Side-chain changes in a minibinder against ribonuclease HI

The surface covered by this 91-residue minibinder lay along an exposed strand of ribonuclease HI from Enterococcaceae, with helices on one side of the strand and loops on the other. All structures and outcomes described here were computed, so they are predictions of binding and not measurements.

Target sequence: MLNVYTDGASAGNPGPSGLGLLITGENIHQQINLPLPDMDNHEAEWVAICYALHYLIKNNDTNQTIILHSDSKTAMQIIQQNQTKKPKFKPYLNFIQAHTDFFPLILFQWIPEKQNKGADSLAKQGLQQAKNCSNQEKLAKSIAFLHEA

Starting binder sequence: DKDAFVLGEDTSFEIIIRLLEHIIEKFVKKRNAKIVSDGINGVESILKAKKEKRFLRQIRKAKRAFERGGLSEEALENLEKVLESVKKEAQ

Structure prediction before any mutation:
Amino acid sequence: MLNVYTDGASAGNPGPSGLGLLITGENIHQQINLPLPDMDNHEAEWVAICYALHYLIKNNDTNQTIILHSDSKTAMQIIQQNQTKKPKFKPYLNFIQAHTDFFPLILFQWIPEKQNKGADSLAKQGLQQAKNCSNQEKLAKSIAFLHEA
Amino acid sequence: DKDAFVLGEDTSFEIIIRLLEHIIEKFVKKRNAKIVSDGINGVESILKAKKEKRFLRQIRKAKRAFERGGLSEEALENLEKVLESVKKEAQ
């Protein structure tokens, strides 16, 4: 079983952004941060969830139960409803829907912000890396995975 | 067939039914004891958060049978009974 904690951070609407992943399990503890191109905080939260799935699939960590934790009530509600009328969030939901079948069991858990401090800290580190980078084209490579077939 | 299951008190009975059906599939067709165990714990967590005492007792009975015998006929029967009970409530 892996517990995956996700968070996104943004310094504006839109503005410099980052994501954080904290992965814990038996004898495993991974901390990932990633700078993102300019986006708003909601988008950064969605990108963090999508990147978690991508990262786990890429590293062949799919043959066990995943519990994905997020402090985004909106994202968890949309994932639960399995549909959205908001065009802005539809591509992220489609990505999640297309990638859940790689996992024999994936469970999503909403958690309060106070219980997500590890992922929040990592997202802020990614945000700071984005602020230190002036090249949006380089930053956009962080989200290229969203468009892969 | 959608395999994204959100835990918590707001989780609908329809999602609980889908999760139970998913667990039973992994039990019968894939013989995946670890996934079945984790799925039972997921259903228990939802039912506890929803304060569904009757269904919570039923899933815990299935959990105890699974802990004793793993992928046993008793554990499967108890899971199927939970699924049937939740389906009746959702009607």

In the starting model, a short binder strand paired with the target strand running from L105 to Q109, and two binder helices lay against the neighboring surface. Each trial was compared with the working design, the best variant up to that point.

Trial 1 made the change D1M, which ranked better and was carried forward. The aspartate in the binder's opening loop had no stable partner, whereas methionine brushed target N82 and T100, and binder V6 gained contact with target F108. A flexible, uncharged side chain may have settled more easily beside the target's helices.

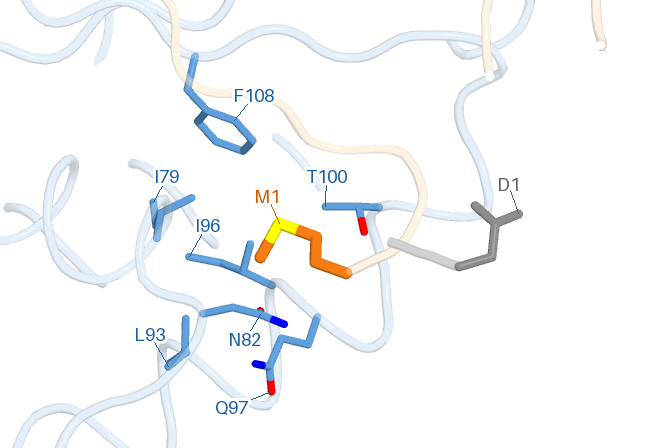
D1M near target I79, N82 and T100, with the old binder overlaid on the new pose, the old side chain gray, the new one orange and target residues blue. Throughout, dashed lines are the polar contacts of just the one model drawn; the text goes by what most predictions agree on, which may be fewer bonds.

In trial 2, K34S ranked far worse. The lysine, in the binder's second helix, had made no persistent target contact, yet the serine variant could not be placed reliably. Serine favors helices less than lysine does, but the contacts did not explain the result.

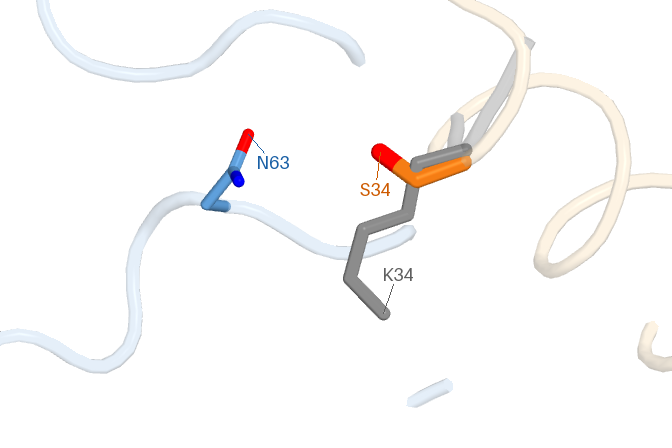
K34S beside target N63, with the old binder overlaid on the new pose.

Trial 3, A4E, was predicted to be severely damaging. Alanine in the binder strand had lightly touched target F108; glutamate found no lasting partner, and the binder sat in a different position. A charged group was probably ill suited to the space beside that aromatic ring.

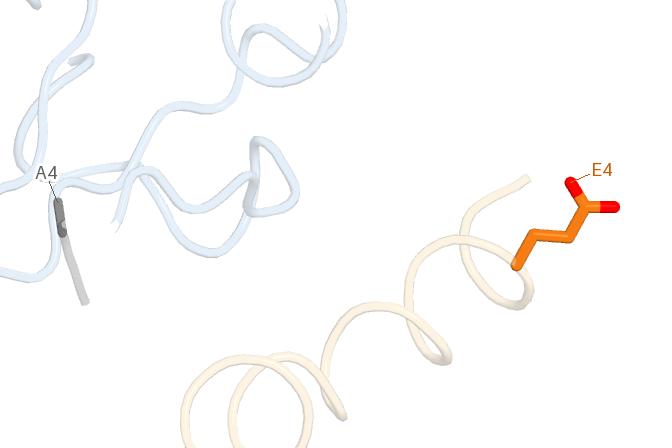
A4E with the old binder overlaid on the new pose and no target residue near enough to draw.

The combination K2A/A4V/L7P ranked far worse in trial 4. In a shifted pose, binder A2 met target T100, and binder V4 met target I79, Q80 and F108. Binder P7 lay against target W110, giving up leucine's packing with target L107 and its backbone bonding to F108. Proline has no amide hydrogen to donate and could have disrupted strand pairing, although its effect was not isolated.

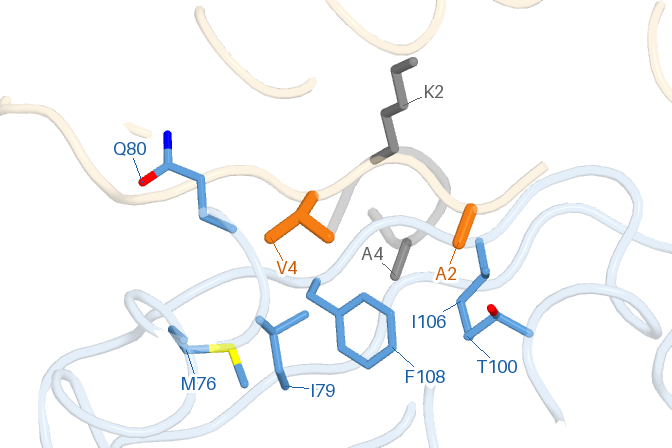
A4V and K2A near target I79, Q80, T100 and F108, with the old binder overlaid on the new pose.

Trial 5 introduced F5M/L7F/L19M and ranked far worse. Binder position 5 lost target L105, binder F7 added backbone bonding to target W110, and position 19 in the first helix moved from target L107 to T65 and L105. The binder shifted, reaching target P112 and Q115 while losing contacts elsewhere. The new contacts apparently did not compensate, and no single change could be blamed.

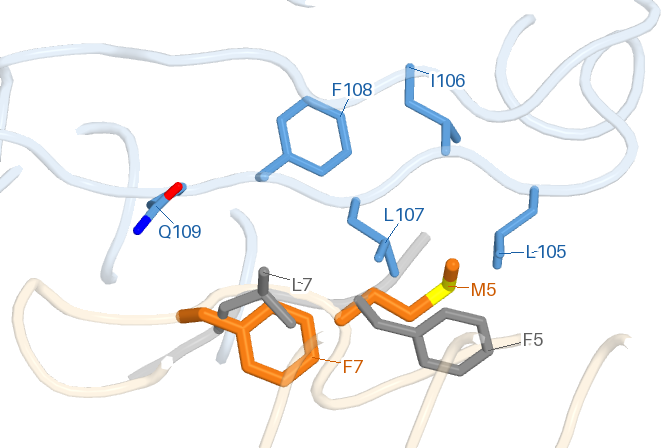
F5M and L7F along target L105 to Q109.

In trial 6, D38H ranked worse. Histidine in the binder's second helix kept aspartate's hydrogen bond to target T65 and also reached target M1. However, binder K26 lost target P104 and binder I35 lost target Q64, suggesting that the bulkier ring disturbed the fit nearby.

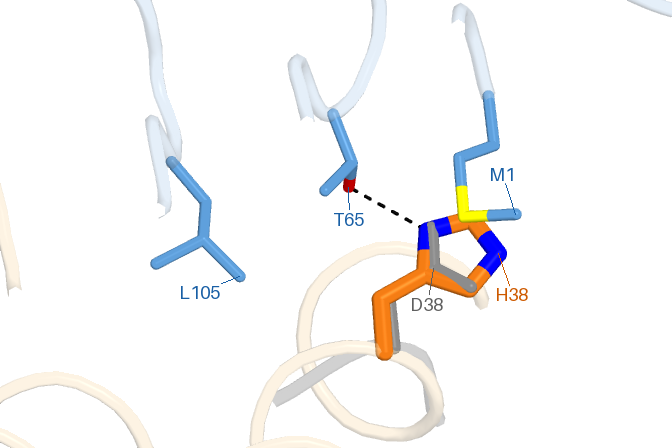
D38H with target M1, T65 and L105.

F5Y, in trial 7, was predicted to be damaging. Tyrosine preserved the packing against target L105 and L107 and the backbone bonding to F108, although binder K26 lost target P104. These contacts explained little; the added hydroxyl may have been costly to bury beside leucines.

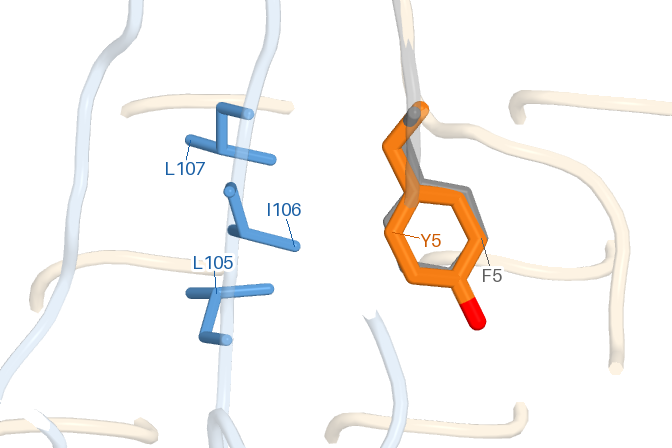
F5Y beside target L105, I106 and L107.

Trial 8 tested K26G, which ranked far worse. Lysine had rested against target P104, and with glycine the model gave no dependable arrangement of the complex. Glycine removed the side chain and may also have loosened the binder's first helix.

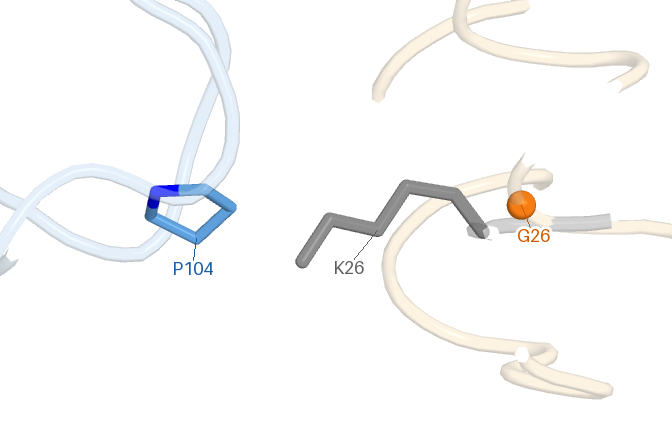
K26G beside target P104.

With D38L in trial 9, the design ranked far worse. Leucine could not replace the side-chain hydrogen bond to target T65, and in the shifted pose binder H22 also lost its bond to the backbone of target P104. Since histidine had kept the T65 bond at a smaller cost, a polar group probably mattered here.

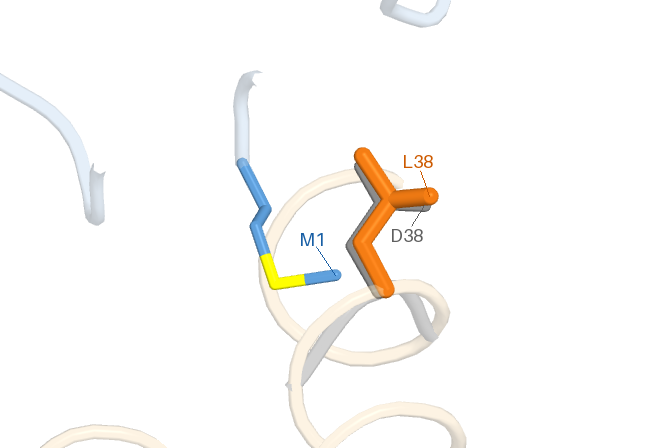
D38L near target M1, with the old binder overlaid on the new pose.

Trial 10, L7S, was predicted to be highly damaging. Leucine, just past the binder strand, had lain against target L107 and bonded to the backbone of F108. Serine did neither, and the binder moved. The nonpolar side chain may have helped hold the backbones in register.

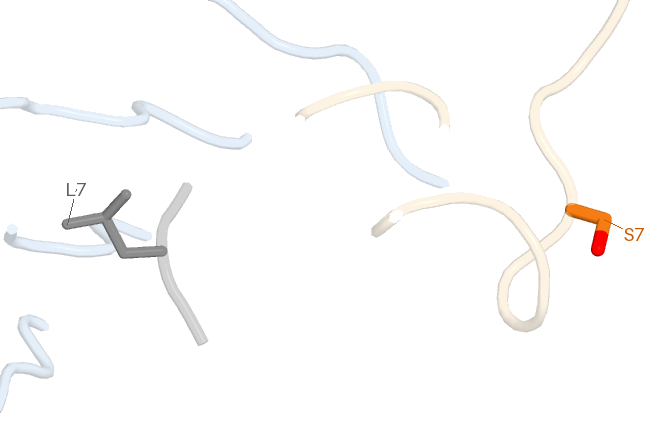
L7S with the old binder overlaid on the new pose and no target residue within drawing range.

In trial 11, F5Q ranked far worse. Glutamine lost both the packing against target L105 and L107 and the backbone bonding to F108, while binder L7 came away from target L107 as the pose shifted. Set beside the milder effect of tyrosine, this suggested that an aromatic ring helped anchor the strand.

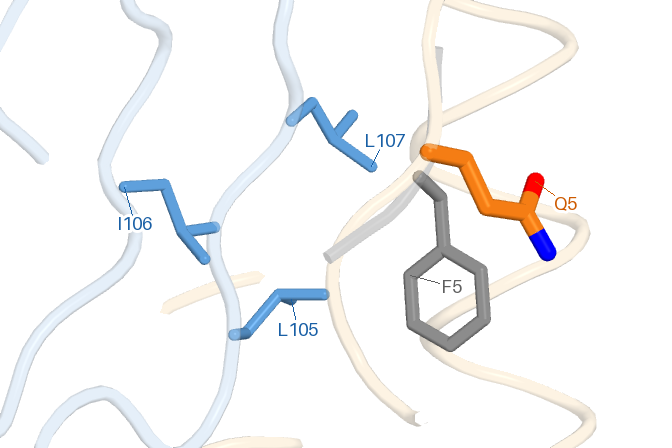
F5Q with target L105, I106 and L107.

Trial 12 combined V6T/K34Y/G39E and ranked far worse. Binder position 6 lost target I79, Q80 and F108. In a different pose, binder Y34 grazed target N63 and binder E39 hydrogen-bonded to target T65. Added polarity at position 6, or added bulk where glycine had approached target L105, could have contributed, but the effects were inseparable.

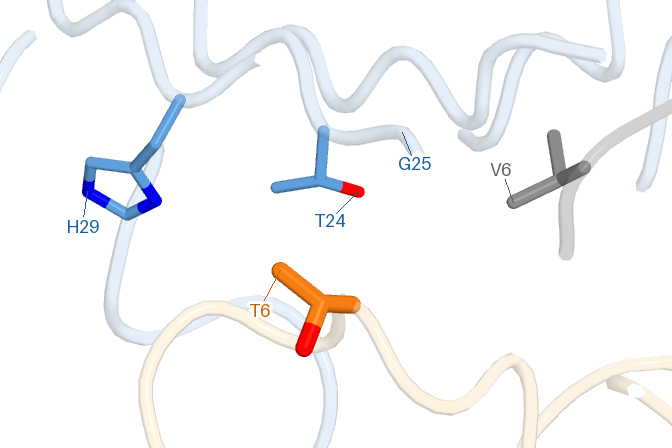
V6T near target T24, G25 and H29, with the old binder overlaid on the new pose.

I15D, in trial 13, was predicted to be advantageous and joined D1M in the working design. Both side chains at this first-helix position made only glancing contact with target Q80, and binder K26 eased away from target P104. The contacts did not account for the gain, though aspartate often suits the early part of a helix.

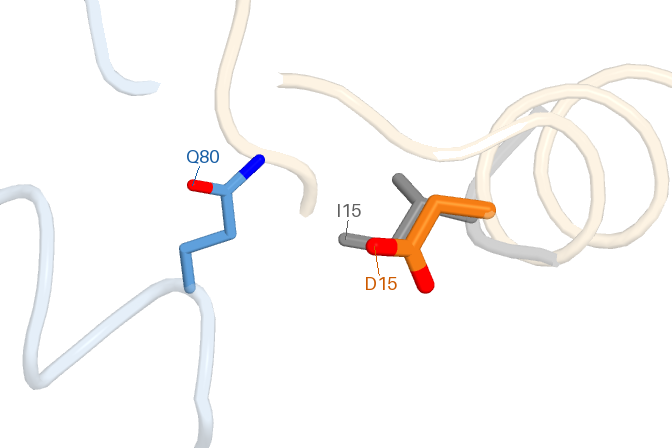
I15D beside target Q80.

In trial 14, I35L ranked worse. Isoleucine in the binder's second helix had fitted against target Q64, T65, P104 and L105, whereas leucine retained only T65 and P104. As the two are isomers, the position of the branch probably determined the fit.

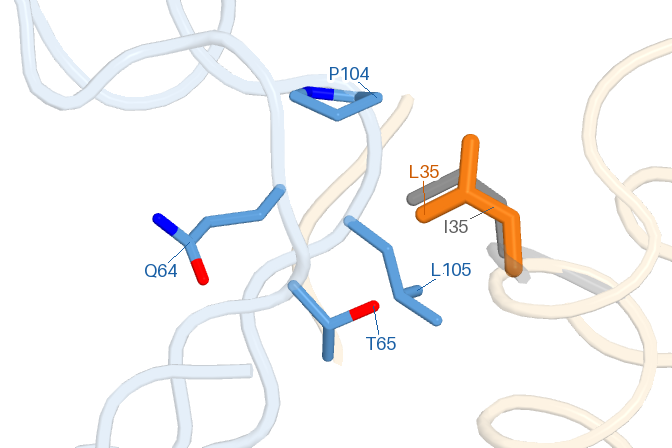
I35L among target Q64, T65, P104 and L105.

Trial 15, L7A/D10A/K34A, ranked far worse. Binder L7 had contacted target L107 and Q109, the backbone of binder D10 had bonded to target Q80, and binder K34 had skimmed target M1. The variant's placement was too uncertain to assign contacts. The outcome was consistent with those of L7S and K34S but singled out no position.

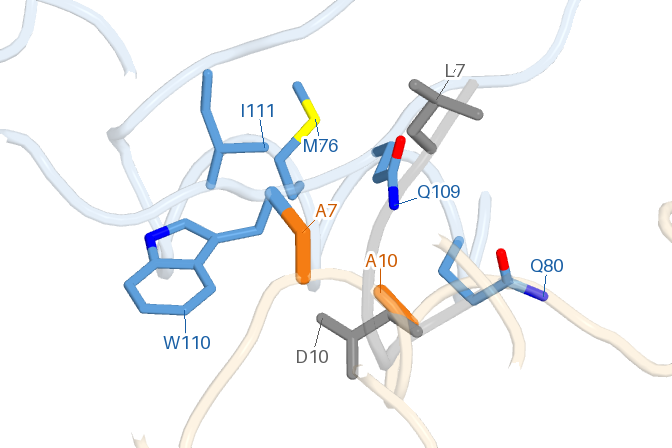
L7A and D10A near target Q80, Q109 and W110, with the old binder overlaid on the new pose.

Trial 16, D3G/L19F/K26I, ranked better, and all three changes entered the working design. Glycine removed a negative charge near target D101 while keeping backbone bonding to target I106. Binder F19 lay against target L105 and L107, where leucine had only brushed L105, and position 26 stayed in light contact with target P104. Binder V6 lost target F108. Reduced repulsion and fuller packing were both plausible reasons for the gain, but neither was tested alone.

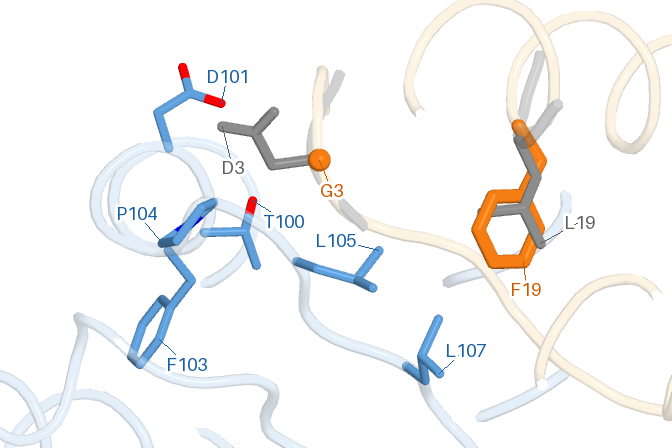
D3G and L19F with target D101, L105 and L107.

In trial 17, F5H was predicted to be damaging. Histidine kept the backbone bonds to target I106 and F108 but lost the packing against L105 and L107. Its smaller, more polar ring seemed able to support strand pairing without covering the leucines.

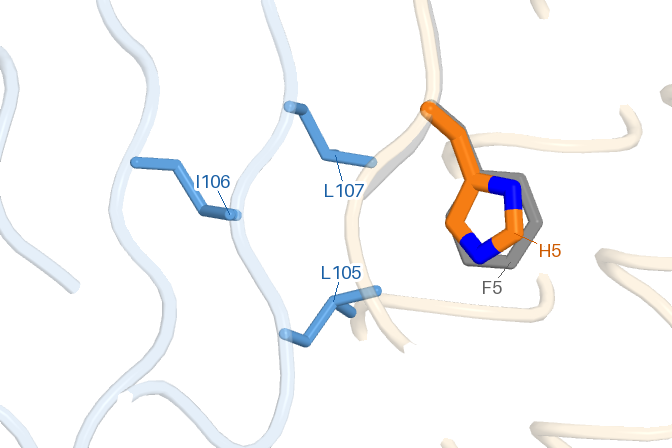
F5H beside target L105, I106 and L107.

The best design overall carried D1M/D3G/I15D/L19F/K26I. It ranked far better than the start, and its interface was predicted with confidence.

Final binder sequence: MKGAFVLGEDTSFEDIIRFLEHIIEIFVKKRNAKIVSDGINGVESILKAKKEKRFLRQIRKAKRAFERGGLSEEALENLEKVLESVKKEAQ

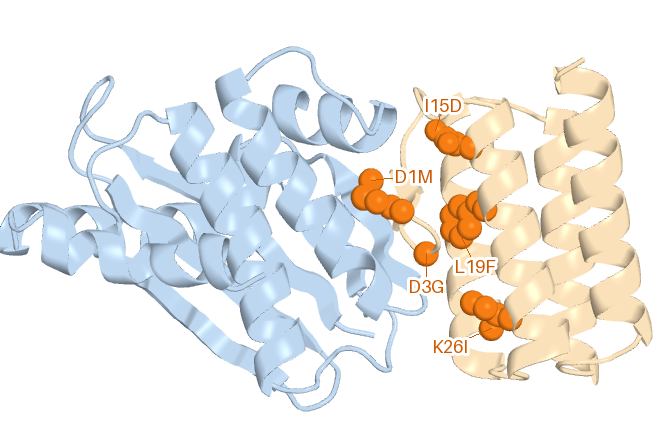
The final complex, with the target pale blue, the binder pale orange and side chains that differ from the start as orange spheres.

The predictions favored a binder that paired its backbone with target I106 and F108 and covered target L105 and L107 with nonpolar side chains. Phenylalanine served best at binder position 5, supported by L7 and, in the best combination, F19. Small A4 and nonpolar V6 faced the target's helices, as did binder M1, which in the final model lay against target I79, N82, I96, Q97 and T100. Along the target's loops, the preferred design used isoleucine at binder position 35 and hydrogen bonds from binder D38 to target T65 and from binder H22 to the backbone of target P104.

The predictions also favored aspartate over isoleucine at binder position 15 and, less certainly, no negative charge at position 3. They argued against glutamate at binder position 4, polar replacements at 5 or 7, leucine or histidine at 38, and glycine at 26 or serine at 34, even though those last two positions had little contact with the target.